A tyrosine sits midway along a β-strand of the target, a GIY-YIG nuclease family protein from the Patescibacteria group. That strand and the nearby helices formed the site considered here. The binder was a nanobody of 125 residues, and each round of swaps was compared with the incumbent, the best design up to that point. All structures and binding outcomes below came from computation, and none from measurement.

Target sequence: MKYTVYVVRNRERNKIYIGYTSNLIKRLARHNKELPGKKSSFTSKMNGHWEVAYSEDHSTIEEAMAREKYLKSYRGRAFIKKIIGQ

Starting nanobody: QVQLQESGGGLVQAGGSLRLSCAASGHTDSLKVTGWFRQAPGKEREFVGAIQRSTGSTSYADSVKDRFTISRDNAKNTVYLEMNNLKPEDTAVYYCAASRGVSGVFSRAELYEYWGQGTQVTVSS

Predicted complex (target, then binder):
């Protein structure tokens, strides 16, 4: 079983979100669900798109949970800032 | 749990070519990116290039672009650095490094969890 620890970024709002999941594709779609008309030609509103900025895989949920906790700490967020170019 | 071993370093004349190998062993299935770094005496370690395992996508430092090529043999868990038209300023210890993580910025040494011992490349004029 694979567990992905990930960071998604919204460049327009300059925000990140840190999480883990067993299915990153579905989780990313969920993060973006509040903007259902991604291909809509009728809206000119700025969309808050979330995109994957970092991901790593773990073989156990315990490893993924511990890594997520670290990444949410002060030191972990400093690491993220360096590797995603902020 | 992952070990990286560089090979292929040595002494070569300016204008010559050399191929470095980075063999990975242990729990390699989780590795997503392999990078090459180099460090000349008295200088900071610098990024040379990287390759993503799943896509084969490569990225290079400007100083080596068009002269160096990174490739991967997944069956052998080996990444190669093909260096052509070598210059004296390419003289350095070359390190391979690997990461379980994928990001948009592969040049940051902090991304890489595993490091080889290094192999010396010396380019004489």
């Amino acid at each position: 079983m694979k567990y992905t620890v990930y960071v998604v970024r919204n460049r327009e709002r300059n925000k990140i979100y840190i999480g883990y999941t067993s299915n990153l594709i579905k989780r990313l779609a969920r993060h973006n669900k509040e903007l259902p008309g991604k291909k809509s030609s009728f809206t000119s509103k700025m969309n808050g798109h979330w995109e994957v900025a970092y991901s790593e895989d773990h073989s156990t949920i315990e490893e993924a949970m511990a890594r997520e906790k670290y990444l949410k700490s002060y030191r972990g967020r400093a690491f993220i800032k360096k590797i995603i170019g902020q | 749990q992952v070990q990286l071993q560089e090979s292929g370093g040595g002494l070569v004349q300016a204008g010559g070519s050399l191929r470095l190998s980075c063999a990975a062993s242990g729990h390699t299935d989780s590795l997503k990116v392999t990078g090459w770094f180099r460090q000349a005496p008295g200088k900071e370690r610098e990024f040379v290039g990287a390759i993503q395992r799943s896509t084969g996508s490569t990225s290079y430092a400007d100083s080596v672009k068009d002269r160096f090529t990174i490739s991967r043999d997944n069956a052998k868990n080996t990444v190669y650095l093909e260096m052509n038209n070598l210059k004296p300023e390419d003289t350095a210890v070359y390190y391979c490094a690997a990461s379980r993580g994928v990001s948009g910025v592969f040049s940051r040494a902090e991304l890489y969890e595993y490091w080889g011992q290094g192999t010396q490349v010396t380019v004489s004029s």

Residues are numbered sequentially along each chain, without antibody numbering conventions. The starting nanobody could not be placed on the target with confidence.

## Round 1: positions 32 and 104

With arginine in place of the binder's Lys32 and glutamine in place of its Gly104, predicted affinity for the target rose. The nanobody now had a defined pose. Arg32, in CDR1, formed a salt bridge with target Asp57. Gln104, in CDR3, lay against target Ala53 and hydrogen-bonded to it main chain to main chain, as paired β-strands do. The loops thus held the strand toward both ends, although the credit could not be divided between the swaps. Both were kept.

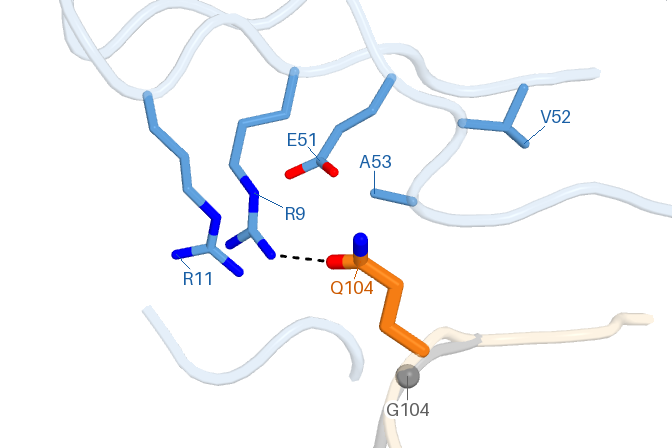
Glutamine (orange) in place of Gly104 (gray), with target residues Arg9, Arg11, Glu51, Val52 and Ala53 in blue. These views use one predicted model apiece and draw its polar contacts as dashes; only those that persist from model to model count as bonds in the text.

## Round 2: positions 100 and 111

For tyrosine in place of Arg100 and methionine in place of Leu111, both in CDR3, the model indicated impaired binding. In the incumbent, Arg100 lay near the like charge of target Arg67, and Leu111 rested against target Tyr54. Removing a possible repulsion might have helped, but the variant had no reliable pose, and either swap could have been responsible. Neither was kept.

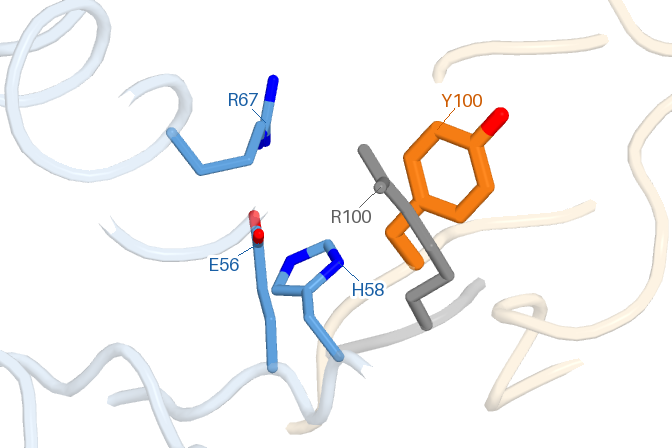
Tyrosine in place of Arg100, with target Glu56, His58 and Arg67.

## Round 3: position 101

As a variant of the incumbent, the design with asparagine in place of Gly101 was predicted to be a far weaker binder. This CDR3 glycine had only grazed target Tyr54, Ser55 and Glu56, yet replacing it was enough to lose the pose. Glycine fits tight spaces and permits unusual backbone angles, and the loop probably needed one or both properties. The glycine stayed.

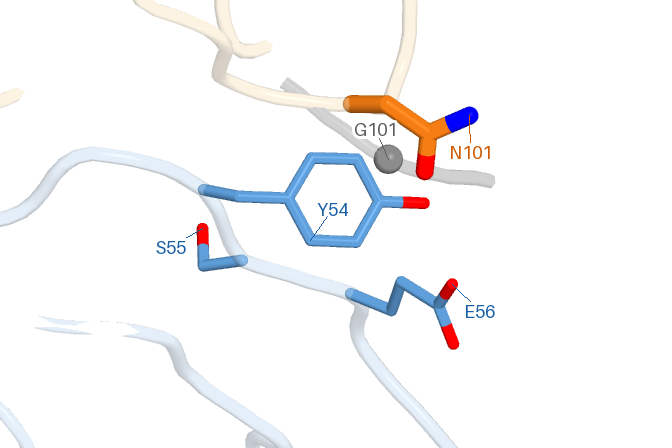
Asparagine in place of Gly101, with target Tyr54, Ser55 and Glu56.

## Round 4: position 53

With tryptophan in place of the binder's Arg53, computed affinity increased. Neither side chain at this CDR2 position made a lasting contact with the target, so the contacts did not explain the gain. An indirect effect on the binder's loops was possible. Trp53 joined the incumbent.

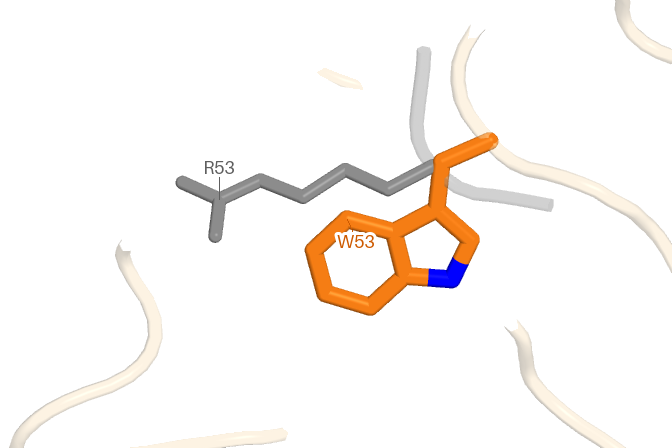
Tryptophan in place of binder Arg53, with no target residue near enough to be drawn.

## Round 5: positions 101 and 108

Modelling arginine in place of Gly101 and isoleucine in place of Arg108 gave severely impaired binding. Arg101 leaned on target Tyr54 but brought another positive charge near target Arg67. In CDR3, Arg108 had touched target Ile83 and hydrogen-bonded to the backbone of target Lys82. Isoleucine touched both, but its side chain could not make that bond.

Elsewhere, binder Gln104 gained a hydrogen bond to target Arg11, binder Val105 met target Ile84, and binder Glu110 formed a salt bridge with target Lys82, while Leu111 left target Tyr54. The loop seemed to have shifted, and its new contacts did not make up for the change. Both swaps were dropped.

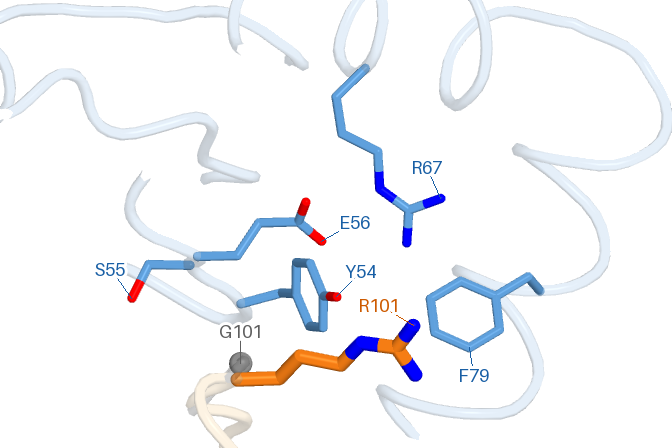
Arginine in place of Gly101, with target Tyr54, Ser55, Glu56, Arg67 and Phe79.

## Round 6: positions 55 and 103

The variant with asparagine in place of the binder's Thr55 and alanine in place of its Ser103 was a stronger predicted binder than the incumbent. Position 55, in CDR2, had no persistent target contact before or after. In CDR3, Ser103 had hydrogen-bonded to the backbone of target Ile83, whereas alanine only brushed target Ala53 and Tyr54. The neighboring Gln104 gave up its packing against target Val52 and gained a hydrogen bond to target Arg11. Losing the serine's bond may have let the loop settle differently, though neither swap was tested alone. Both were carried forward.

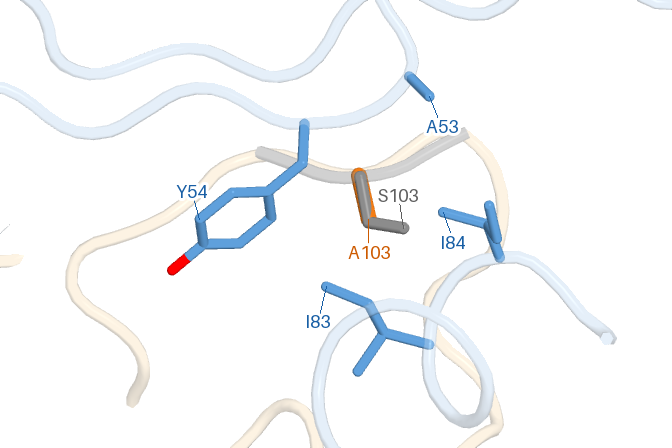
Alanine in place of Ser103, with target Ala53, Tyr54, Ile83 and Ile84.

## Round 7: positions 32 and 101

With tyrosine in place of Arg32 and leucine in place of Gly101, predicted affinity fell sharply. No dependable pose remained. Tyrosine lacked the charge for a salt bridge with target Asp57, and leucine put a branched side chain where glycine had skimmed the strand. Either could have been costly, and the incumbent stood.

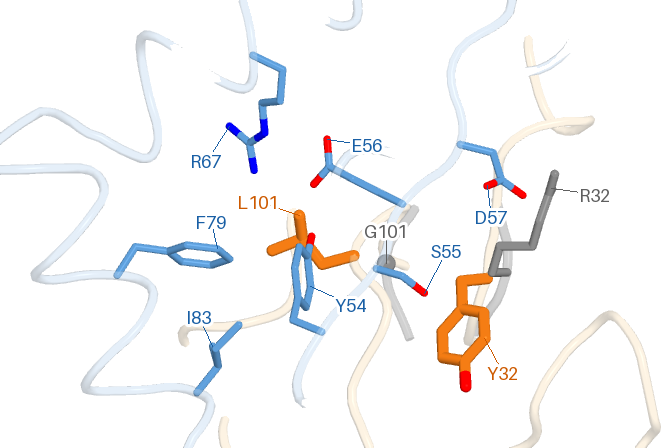
Leucine in place of Gly101 and tyrosine in place of Arg32, laid onto the earlier design's pose, with target residues including Tyr54, Ser55, Glu56 and Asp57.

## Round 8: positions 30 and 103

The prediction for tyrosine in place of Ser30 and phenylalanine in place of Ala103 was greatly impaired binding. Each ring made more contact than the small residue before it. In CDR1, Ser30 had only skirted target Asp57, while Tyr30 lay against target Asp57, His58 and Ser59 and hydrogen-bonded to the last. Phe103 pressed on target Tyr54.

However, binder Leu111 moved from Tyr54 to target Lys82 and Ile83, Arg108 lost its packing with Ile83, and Arg100 lost a contact it had been making with target Glu56. The added bulk appeared to displace an arrangement that had fitted better. Neither swap was retained.

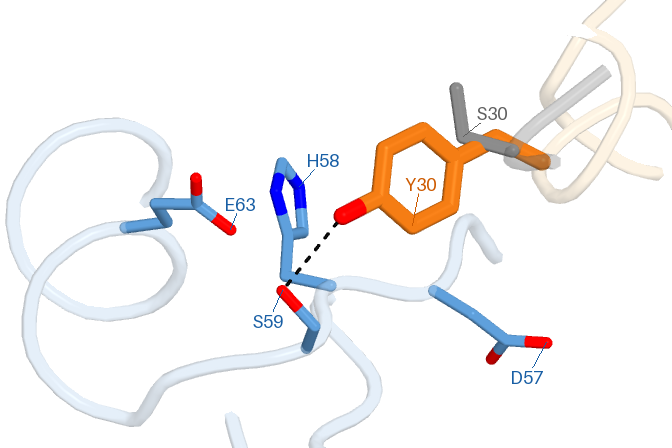
Tyrosine in place of Ser30, with target Asp57, His58, Ser59 and Glu63.

## Round 9: positions 55 and 103

Relative to the incumbent, the design with aspartate in place of binder Asn55 and serine in place of Ala103 was expected to bind more weakly. Position 55 still made no regular contact with the target. The restored serine hydrogen-bonded to the backbones of target Ala53 and Ile83. Gln104 now nestled against target Glu51 and Val52 but lost its bond to target Arg11, and Arg100 slipped from target Glu56. This roughly reversed round 6 and suggested that the serine's bonds came at a price, although the aspartate's charge might also have mattered. Asn55 and Ala103 remained.

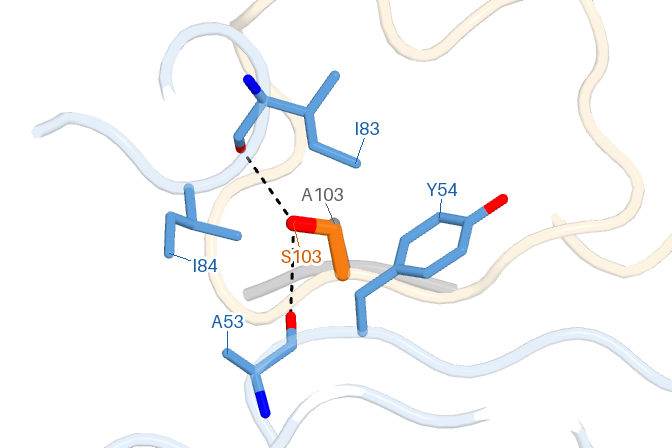
Serine in place of Ala103, with target Ala53, Tyr54, Ile83 and Ile84.

## Round 10: positions 101 and 103

With threonine in place of Gly101 and valine in place of Ala103, modelled affinity dropped steeply. The original residues had lightly touched the target strand from Ala53 to Glu56, and the variant could not be positioned reliably. Both replacements branch at the β-carbon, which plausibly crowded a backbone running close to the target. The pair was discarded.

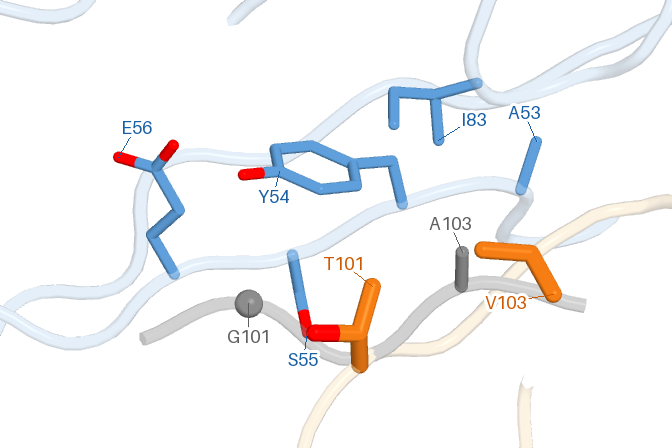
Valine in place of Ala103 and threonine in place of Gly101, with target Ala53, Tyr54, Ser55, Glu56 and Ile83.

## Round 11: position 105

For threonine in place of Val105, the model returned essentially unaltered binding. Both residues at this CDR3 position made only glancing contact with target Ile83. They have similar shapes, and exchanging a methyl for a hydroxyl apparently mattered little at so marginal a contact. The incumbent kept its valine.

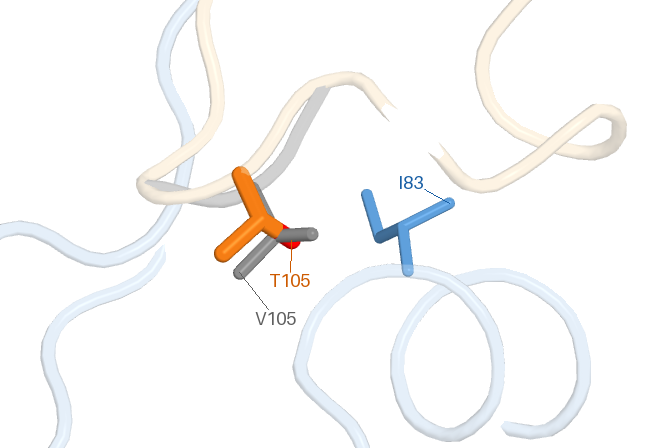
Threonine in place of Val105, with target Ile83.

## Round 12: positions 32 and 104

The variant with lysine in place of Arg32 and leucine in place of Gln104 was computed to be a much weaker binder. Lys32 preserved the salt bridge with target Asp57. Leu104 kept the main-chain bond to target Ala53 and lay along target Glu51, Val52 and Ala53, but lost the glutamine's hydrogen bonds to target Arg11, Glu51 and the backbone of Val52. Arg100 also came away from target Glu56.

A glutamine amide can both donate and accept hydrogen bonds, which suits a patch bearing opposite charges. Its loss was the likelier cause, though a contribution from the lysine could not be excluded. Both swaps were rejected.

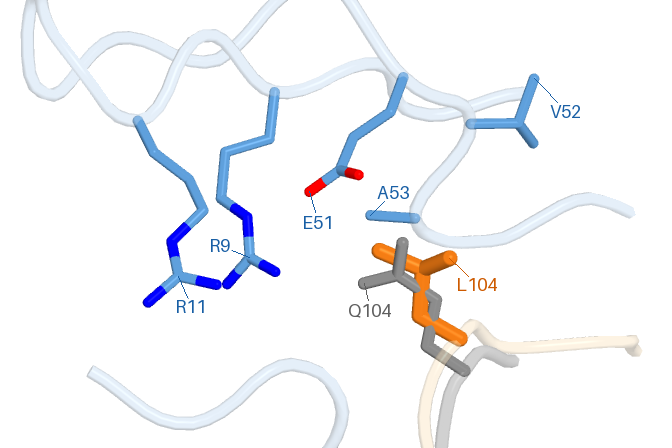
Leucine in place of Gln104, with target Arg9, Arg11, Glu51, Val52 and Ala53.

## Round 13: positions 32 and 101

With proline in place of Arg32 and histidine in place of Gly101, expected affinity fell a long way. The pose became uncertain. Proline removed the charge that had paired with target Asp57 and would have constrained CDR1, while histidine added a ring beside the target strand. Their effects could not be separated, and the incumbent was unchanged.

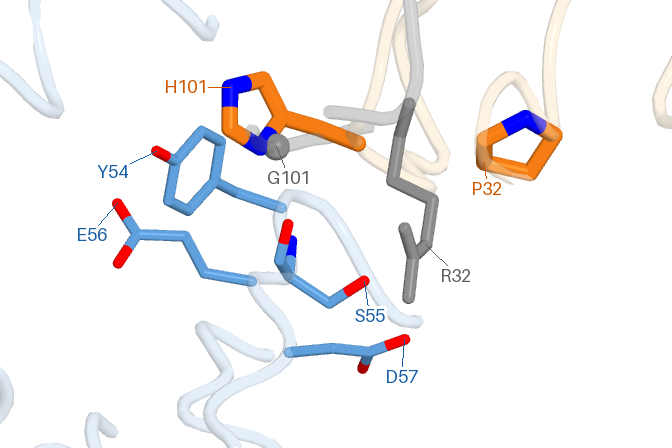
Histidine in place of Gly101 and proline in place of Arg32, with target Tyr54, Ser55, Glu56 and Asp57.

## Round 14: position 111

The calculation for arginine in place of Leu111 showed heavily impaired binding. Leucine had rested on target Tyr54, and with arginine no convincing pose was found. A long, charged side chain was presumably a poor substitute for a compact hydrocarbon against that ring. Leucine was retained.

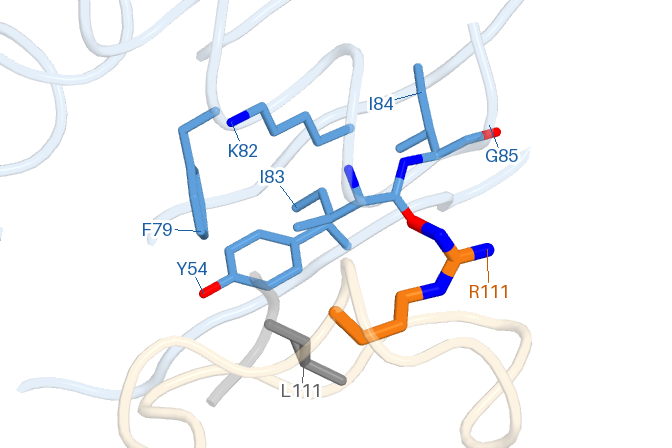
Arginine in place of Leu111, with target residues including Tyr54, Phe79, Lys82 and Ile83.

## Round 15: positions 32 and 100

Beside the incumbent, the design with leucine in place of both Arg32 and Arg100 was a far weaker predicted binder. It had no trustworthy pose. Arg32 had paired with target Asp57, and Arg100 had lain against target Glu56. Removing both positive charges from this acidic stretch probably outweighed any relief from the nearby target Arg67. Both arginines stayed.

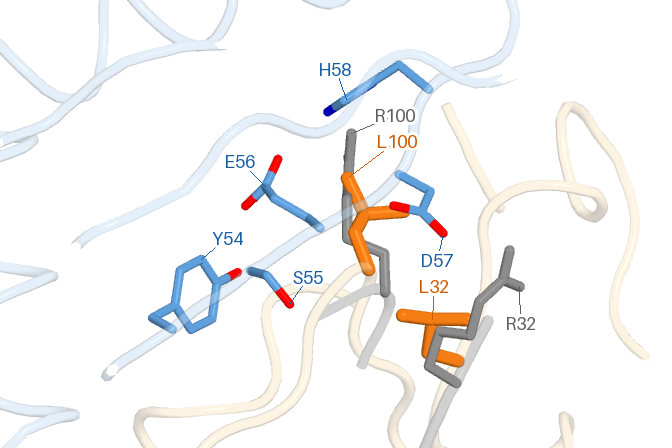
Leucine in place of Arg100 and of Arg32, with target Tyr54, Ser55, Glu56, Asp57 and His58.

## Round 16: position 111

With phenylalanine in place of Leu111, predicted affinity declined steeply. The leucine's contact with target Tyr54 gave way to an undefined pose. Since phenylalanine is also hydrophobic, the position seemed to require a particular size and shape as well as nonpolar character. The swap was not adopted.

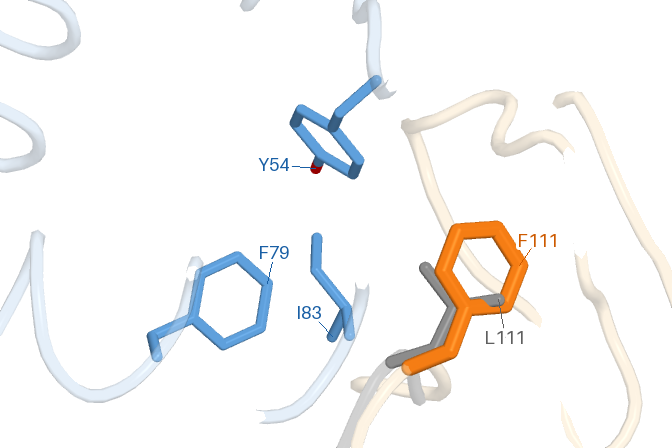
Phenylalanine in place of Leu111, with target Tyr54, Phe79 and Ile83.

## The resulting design

The best design overall was the incumbent from round 6, carrying Arg32, Trp53, Asn55, Ala103 and Gln104. It was predicted to bind far better than the starting nanobody, with moderate confidence in the modelled interface.

Final nanobody: QVQLQESGGGLVQAGGSLRLSCAASGHTDSLRVTGWFRQAPGKEREFVGAIQWSNGSTSYADSVKDRFTISRDNAKNTVYLEMNNLKPEDTAVYYCAASRGVAQVFSRAELYEYWGQGTQVTVSS

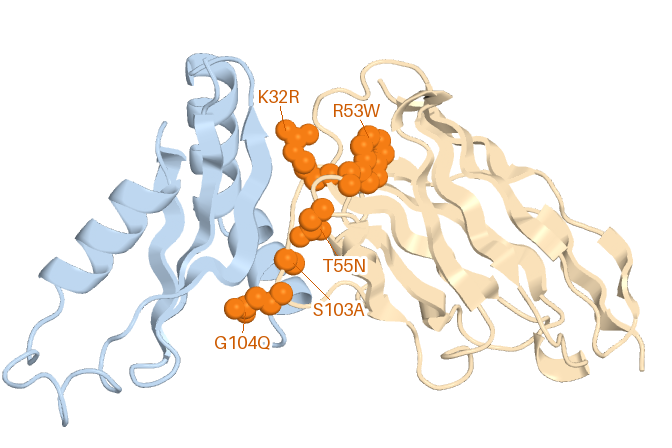
The final complex, with the target in pale blue, the binder in pale orange and side chains that differ from the start as orange spheres.

## What the target wanted

The predictions favored a CDR3 lying close along the target strand, with main-chain hydrogen bonds from binder Val102 to target Ser55 and from binder Gln104 to target Ala53. At one end, they favored a polar amide at position 104, facing target Arg11 and Glu51. At the other, they favored positive charge, with Arg32 meeting target Asp57 and Arg100 beside target Glu56, although these positions were only ever changed alongside others. Leucine at 111 suited target Tyr54, while binder Arg108 and Glu110 reached the helix at target Lys82 and Ile83. Tryptophan at binder position 53 was favored for reasons the contacts did not reveal.

The changes to avoid, by these predictions, were any of the side chains tried at Gly101, a charged or aromatic replacement for Leu111 and, on evidence from paired swaps, anything larger than alanine at 103 or a nonpolar residue at 104. Extra contacts were no guide to improvement when they came at the expense of this close fit along the strand.